Designing a minibinder for a Pseudomonas autotransporter

The target is an autotransporter, or possibly one domain of it, from Pseudomonas amygdali pv. ulmi: MNPLFKLSPLAFAVTLALLPDAQAADYVLTNGQETFNSDRVIDGSIEVRSTDGNTSSLTINSGATVTSEGGNIVGQASSTGVNPAQASVIVEGAGSRWVVPRTSFVLGNTIVVGGVGQGDLNVRNGGQVSVRDLDLGEVNGYRSNEFSNAQLLVSGQNSLVDAVNIEAGGVFVYRSSITANDGGKINSQQVDIDSVVNLSGAGTAGTTVARSETETTLLSITAQY

Its site spans strands and loops bearing charged, polar and hydrophobic side chains. The starting minibinder has 86 residues: SAEADAERFFERFGPISALLQSDDPADVREGKAQLKALLREYAQYPGLFGRNVIAVLDQPVDEPISPKTAKRLERKLRKKFERAME

The predicted pose of the binder on its target:
């Protein structure tokens, strides 16, 4: 194992002693609604899935810090566009956080939104997300005539998505949106856009935008004075 | 090394991509099977062998992908290798 950072002997011992007793298992929510309103450590991925026109929703609120090794927010795509399955994670309220440690090696340090279908990550009212890689659309659905959608909304004062890398674009048919408004912020070192992405809002600051390797127009979000 | 592994992976990916672009549904099915097996061989690289990628390959759709889609698939896989090597 290659350590990603050095800790003092005391700091390291305290960190290990404070870790909860966890079993290596994904947290899976399928076609349901759940709320995490207190601190939680998932020794695995948080998987929010929906099928057959259902919804699935996980809310992190009440100042809870929820830590996982990854995330996957995927609703089944619909070939007709009517009643597509929708999967959502909402991180809201002051102090509420979803943290995927950037030093995790097990699951690739990634939150995937939309993946093979429909997904929504909504960070609002002071909620925060921290991750190395945020992937909107990832591989998307195989069929060119299916509606696949990945939405990121960061809204309200002190709302923050802090991701080293953000990728927006799928392999197949893809729609995504990235919205930062009403004081919401997106911090990233690199944003790759491989398809049409709706960028909006006036609350963004401190973002570096990387160039797309497709014919999609590159977009830059720069901190304002 | 991870760099040598990536080179080997994409040498094998080329013929697989050609199967996925074939007008013969049997070739498309074979390409999907070969891609899934190839991804499994490289499972030590987090992010390449993920649940969503397998779900796409398991869809009961044997239509060929276009050359544009094949290029986008290759680009996505290359990015996953880059992230895994960081």
């Amino acid at each position: 194992m290659n350590p990603l950072f050095k800790l003092s002997p005391l700091a390291f011992a305290v960190t290990l002693a404070l870790l909860p007793d966890a079993q290596a298992a994904d947290y899976v929510l399928t076609n349901g609604q759940e709320t995490f309103n207190s601190d939680r450590v998932i020794d695995g991925s948080i998987e929010v899935r929906s099928t057959d026109g259902n919804t699935s929703s996980l809310t992190i609120n009440s100042g809870a810090t929820v830590t996982s090794e990854g995330g996957n927010i995927v609703g089944q795509a619909s070939s007709t566009g009517v009643n597509p399955a929708q999967a959502s994670v909402i991180v809201e309220g002051a102090g509420s956080r979803w943290v995927v440690p950037r030093t995790s090696f097990v699951l690739g340090n990634t939150i995937v939104v939309g993946g093979v279908g429909q997904g929504d990550l909504n960070v609002r009212n002071g909620g925060q997300v921290s991750v190395r890689d945020l992937d909107l659309g990832e591989v998307n659905g195989y069929r060119s005539n299916e509606f696949s959608n990945a939405q990121l909304l960061v809204s309200g004062q002190n709302s923050l998505v802090d991701a080293v890398n953000i990728e927006a674009g799928g392999v197949f048919v893809y729609r995504s949106s990235i919205t930062a408004n009403d004081g919401g912020k997106i911090n990233s070192q690199q944003v790759d856009i491989d398809s049409v992405v709706n960028l909006s809002g006036a609350g963004t600051a401190g973002t570096t935008v990387a160039r797309s390797e497709t014919e999609t127009t590159l977009l830059s979000i720069t901190a304002q004075y | 090394s991870a760099e040598a592994d990536a080179e080997r992976f994409f040498e094998r990916f080329g013929p697989i991509s050609a199967l996925l672009q074939s007008d013969d549904p049997a070739d498309v099915r074979e390409g999907k099977a070969q891609l899934k097996a190839l991804l499994r061989e490289y499972a030590q690289y987090p992010g390449l062998f993920g649940r969503n990628v397998i779900a796409v390959l398991d869809q009961p759709v044997d239509e060929p992908i276009s050359p544009k889609t094949a290029k986008r698939l290759e680009r996505k896989l290359r990015k996953k290798f880059e992230r895994a090597m960081e």

All structures and binding outcomes here are computed, not measured. Each candidate is made from the running best and compared with it. Swapped residues belong to the binder, and the partners they touch belong to the target.

1. Arg72 rests on Val171, and Lys76 forms salt bridges with Asp135 and Glu167. How does binding shift, if at all, with Arg72→Glu + Lys76→Glu? Result: Predicted binding shifts downward. No reliable pose emerges, perhaps because the new negative charges face an acidic patch.

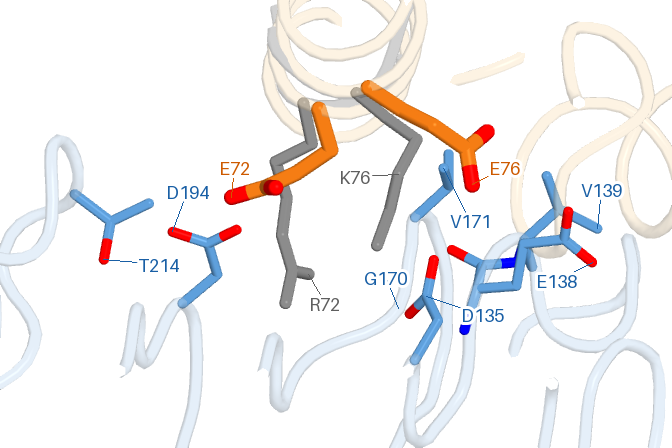
Arg72→Glu + Lys76→Glu overlaid on the earlier pose, with old side chains gray, new ones orange, and target residues, including Asp135 and Val171, blue. The close-ups each come from a single predicted structure, whose polar contacts are dashed; the description keeps to bonds found in a majority of the models.

2. Val53 only grazes Val139. Would you call the binder stronger or weaker after Val53→Leu? Result: Stronger, as modelled, and this becomes the running best. Leucine packs against Val139, its extra carbon probably closing a small hydrophobic gap.

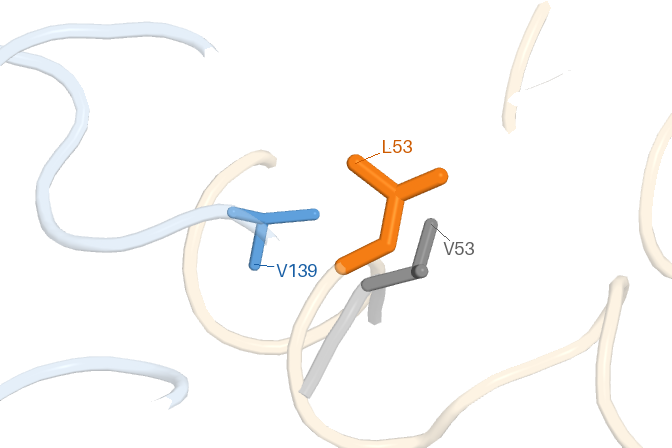
Val53→Leu beside target Val139.

3. Lys76 pairs with Asp135 and Glu167, while Met85 has no lasting contact. Does Lys76→Ala + Met85→Ala make a weaker binder? Result: Yes, far weaker in prediction. The binder cannot be placed reliably. Losing the lysine's salt bridges is the likelier cause, though neither swap is tested alone.

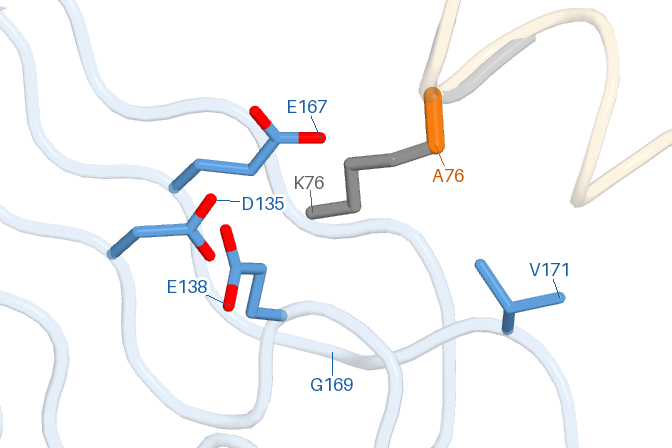
Lys76→Ala overlaid on the earlier pose, near target Asp135 and Glu167.

4. Gln59 hydrogen-bonds to Tyr142's backbone, Arg75 pairs with Asp194, and Met85 lacks a regular partner. Does binding get worse or better with Gln59→Ser + Arg75→Met + Met85→Val? Result: Much worse, the prediction says. The pose becomes uncertain, plausibly because two polar links go at once.

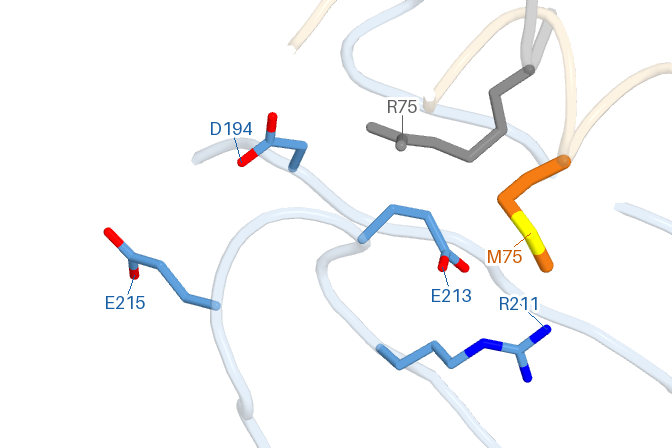
Arg75→Met near target Asp194 and Glu213.

5. Pro46 touches Val106 and Leu107, and Val61, in a loop, touches Tyr142 and Arg143. How does binding shift with Pro46→Leu + Val61→Ile? Result: Predicted binding shifts sharply upward, and both swaps are kept. Ile61 adds target Thr15. Leu46 makes no lasting contact, but nearby binder Leu48 gains target Gly70, Gly71 and Val112. Removing proline may let helix 3 settle better, though either swap could be responsible.

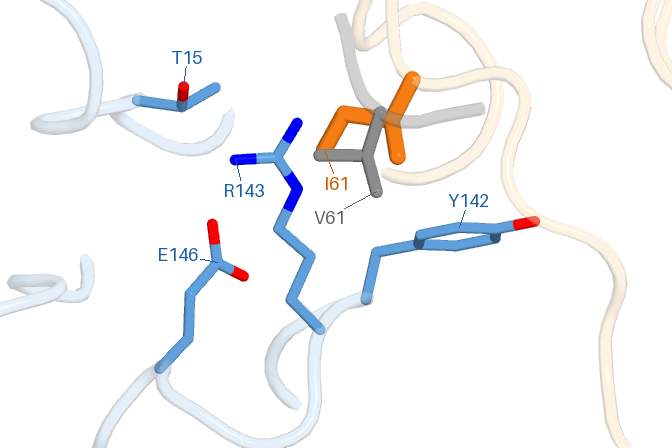
Val61→Ile with target Thr15, Tyr142 and Arg143.

6. Arg51, on helix 3, forms salt bridges with target Asp26 and Glu47. Would Arg51→Glu give a stronger or weaker binder? Result: Far weaker, as computed. Glu51 holds no partner, and the two acids that attracted arginine probably repel it.

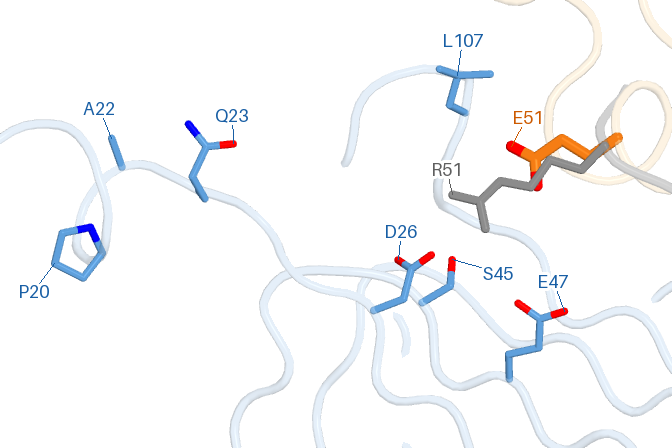
Arg51→Glu near target Asp26 and Glu47.

7. Leu48 lies against target Gly71, Asn72 and Val112, Arg51 pairs with its two acids, and Ile65 touches Tyr142. Does Leu48→His + Arg51→Glu + Ile65→Phe weaken binding? Result: Yes, a large loss is predicted. His48 hydrogen-bonds to target Ser45 and Glu47, and Phe65 adds Phe172, but Glu51 sits near the like-charged Glu47. That reversal, already harmful alone, is the main suspect.

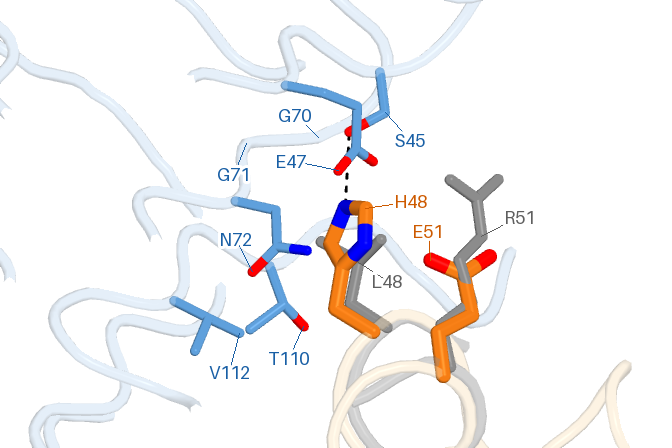
Leu48→His + Arg51→Glu near target Ser45 and Glu47.

8. Leu48 and Arg51 start with those same partners, and Thr69 touches Phe172. Is binding worse or better with Leu48→His + Arg51→Glu + Thr69→Val? Result: Much worse, as modelled. His48 makes the same hydrogen bonds and Val69 adds Val171, apparently too little to replace arginine's salt bridges.

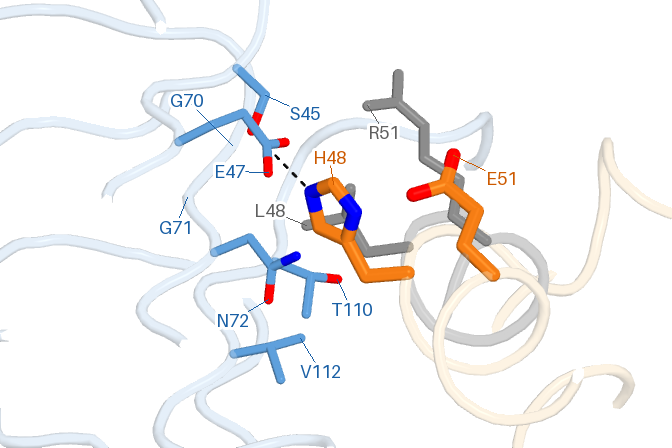
Leu48→His + Arg51→Glu with target Glu47, Asn72 and Val112.

9. Ala55 touches target Pro20, Ile65 touches Tyr142, and Ala70 has no regular partner. Which way, if any, does binding shift with Ala55→Glu + Ile65→Phe + Ala70→Met? Result: Upward in prediction, and all three are carried forward. Glu55 forms a salt bridge with target Arg49, Phe65 contacts both Tyr142 and Phe172, and Met70 stays unengaged. Charge pairing and aromatic packing may each contribute.

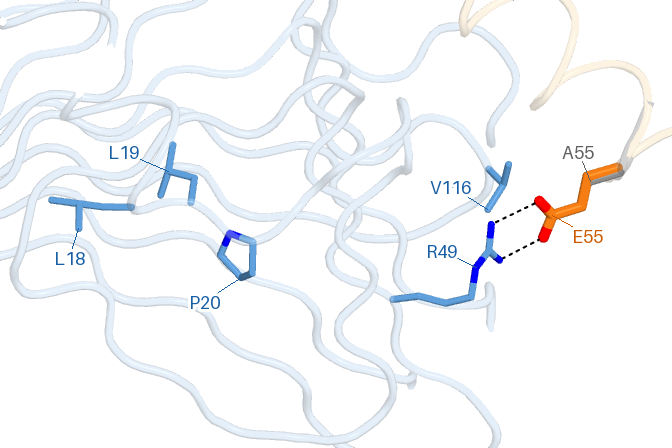
Ala55→Glu with target Pro20 and Arg49.

10. Arg83 pairs with Asp133, touches Asn165 and has a backbone hydrogen bond with Arg132. Would you expect Arg83→Tyr to bind more strongly or weakly? Result: More weakly, as computed. Tyrosine packs against Phe105, Asp133 and Asn165, which seems a poor trade for the two polar links.

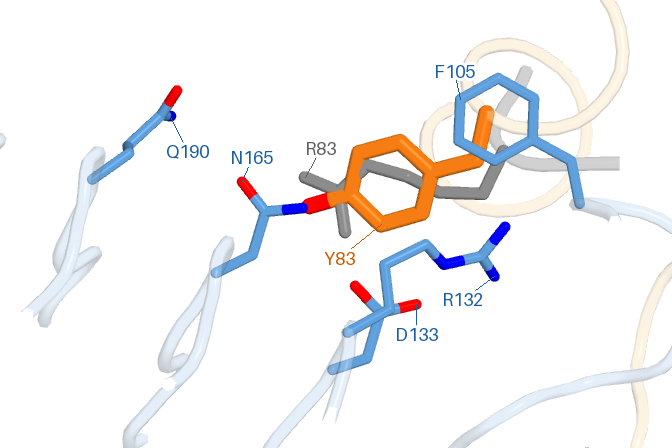
Arg83→Tyr with target Phe105, Asp133 and Asn165.

11. Glu55 pairs with target Arg49, Gln59 leans on Tyr142, and Arg75 bridges Glu167 and Asp194. Does Glu55→Leu + Gln59→Leu + Arg75→Lys make the binder weaker? Result: Yes, predicted binding is far weaker. Leu55 trades its salt bridge for contact with Val116, Leu59 hardly reaches Tyr142, and Lys75 keeps only Asp194. The lost charge pairs probably matter.

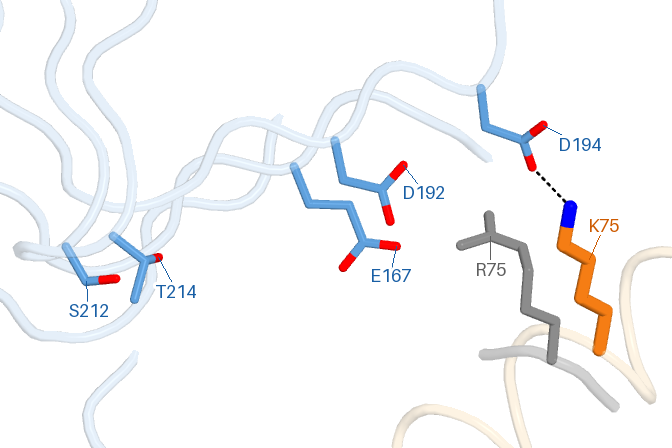
Arg75→Lys near target Glu167 and Asp194.

12. Gly47 skims Val106 and Leu107, Phe49 lies on Glu138, Val139 and Val171, and Thr69 touches Phe172. Does binding worsen or improve with Gly47→Ile + Phe49→Lys + Thr69→Leu? Result: It is predicted to worsen greatly. The binder shifts position, with Ile47 on Leu107 and Leu69 adding Val171. Lys49 pairs with Glu138 but leaves both valines, suggesting that a salt bridge cannot replace the ring's packing.

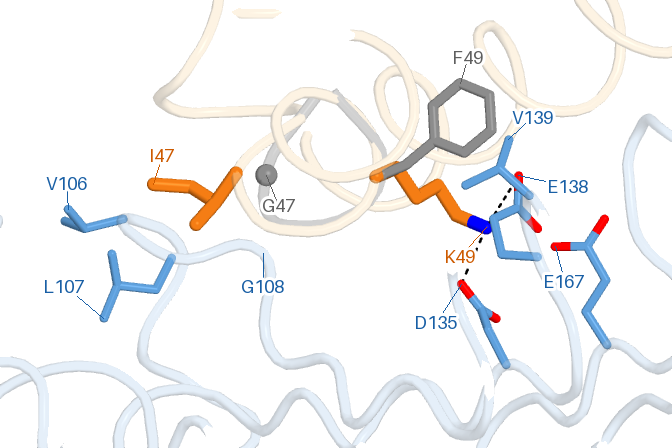
Phe49→Lys + Gly47→Ile with target Leu107, Glu138 and Val139.

13. Ala6 has no lasting contact, Leu48 meets target Gly71, Asn72 and Val112, and Phe65 spans Tyr142 and Phe172. How does binding shift with Ala6→Met + Leu48→Phe + Phe65→Met? Result: Downward, as modelled. Met6 stays unengaged, Phe48 adds target Ser45 and Gly70, and Met65 keeps both partners. These contacts do not explain the drop, though binder Lys32 and Gln59 both lose their links to Tyr142.

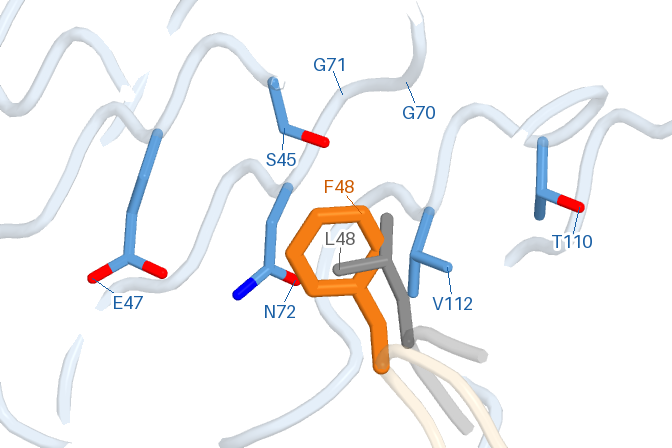
Leu48→Phe with target Gly71, Asn72 and Val112.

14. Leu53 touches Val139 and Phe172, Ile61 touches Tyr142 and Arg143, and Arg83 engages Arg132, Asp133 and Asn165. Is the binder stronger or weaker with Leu53→Phe + Ile61→Arg + Arg83→Lys? Result: Far weaker in prediction. Phe53 adds Val171, but Arg61 brings positive charge close to Arg143 and Lys83 retains only Asp133. Repulsion and lost contacts could both contribute.

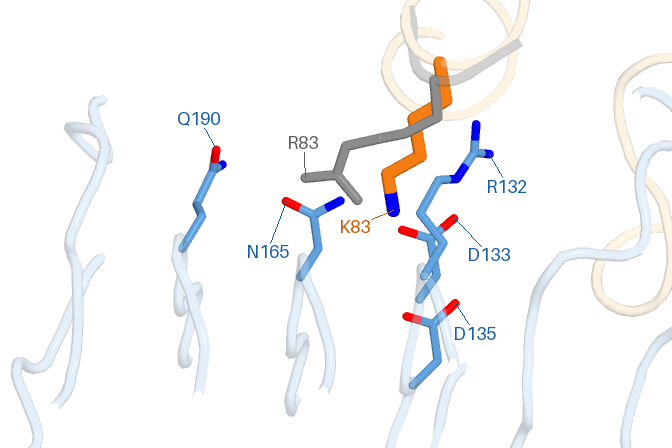
Arg83→Lys near target Arg132, Asp133 and Asn165.

15. Leu53 rests on Val139 and Phe172, Leu57 brushes Tyr142, and Arg75 bridges Glu167 and Asp194. Does Leu53→Ile + Leu57→Trp + Arg75→Thr weaken binding? Result: Yes, by a wide computed margin. Trp57 reaches Phe172, but Ile53 loses it, and Thr75 holds neither acid. Threonine's short, uncharged side chain is a likely contributor.

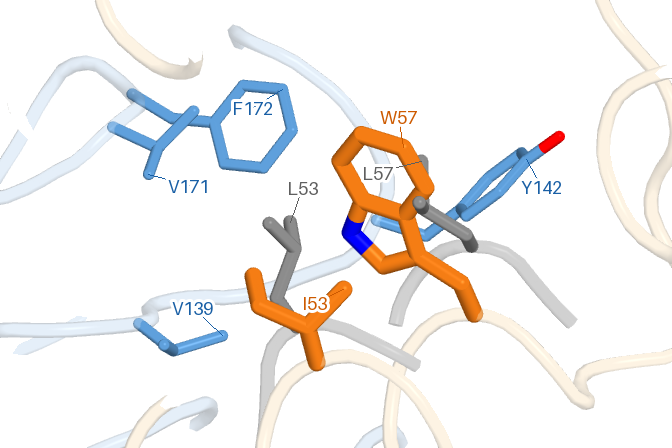
Leu53→Ile + Leu57→Trp with target Val139, Tyr142 and Phe172.

16. Thr69 touches Phe172, while Arg75 and Lys76 between them pair with Glu138, Glu167 and Asp194. Is binding worse or better with Thr69→Ala + Arg75→Asn + Lys76→Asn? Result: Much worse, the prediction says. Ala69 still meets Phe172, but Asn75 disengages and Asn76 only grazes Gly170 and Val171. Neutral amides seem unable to replace positive charges here.

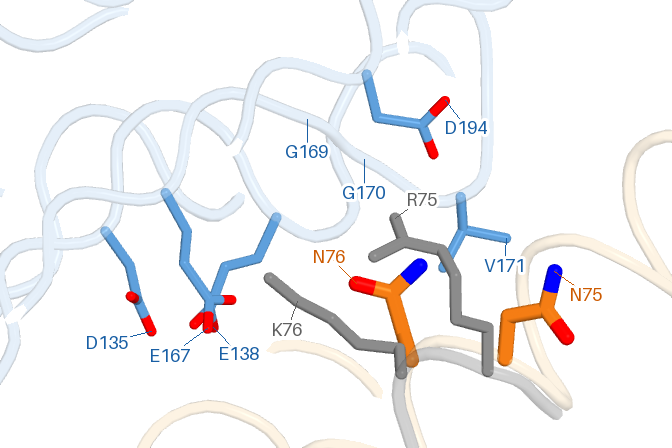
Lys76→Asn + Arg75→Asn near target Glu138, Glu167 and Asp194.

The overall best is candidate 9, carrying Pro46→Leu + Val53→Leu + Ala55→Glu + Val61→Ile + Ile65→Phe + Ala70→Met. Its interface is confidently modelled, and it is predicted to bind far better than the start: SAEADAERFFERFGPISALLQSDDPADVREGKAQLKALLREYAQYLGLFGRNLIEVLDQPIDEPFSPKTMKRLERKLRKKFERAME

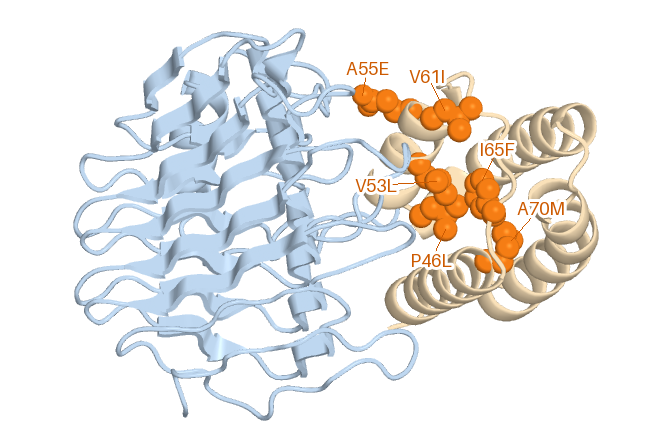
The final complex, with the target pale blue, the binder pale orange and side chains that differ from the start as orange spheres.

The predictions favor a binder that matches the target's charges locally. On helix 4, binder Arg75, Lys76, Lys79, Lys80 and Arg83 face target Asp133, Asp135, Glu138, Glu167, Asp192 and Asp194. On helix 3, binder Arg51 pairs with target Asp26, binder Glu55 pairs with target Arg49, and binder Asn52 hydrogen-bonds to target Asn72.

They also favor fitted hydrophobic packing. Binder Leu48 covers target Val112, while binder Phe49, Leu53, Val56, Ile61, Phe65 and Leu73 cover the target loops bearing Val139, Tyr142, Val171 and Phe172. Leucine at 53 is the only gain shown by a lone swap.

The clearest things to avoid are an acid at binder position 51 and tyrosine at 83. Combined swaps also argue, less directly, against removing positive charge at 75 or 76 and adding it at 49 or 61. Extra contacts alone do not ensure better predicted binding, especially when they cost an existing salt bridge.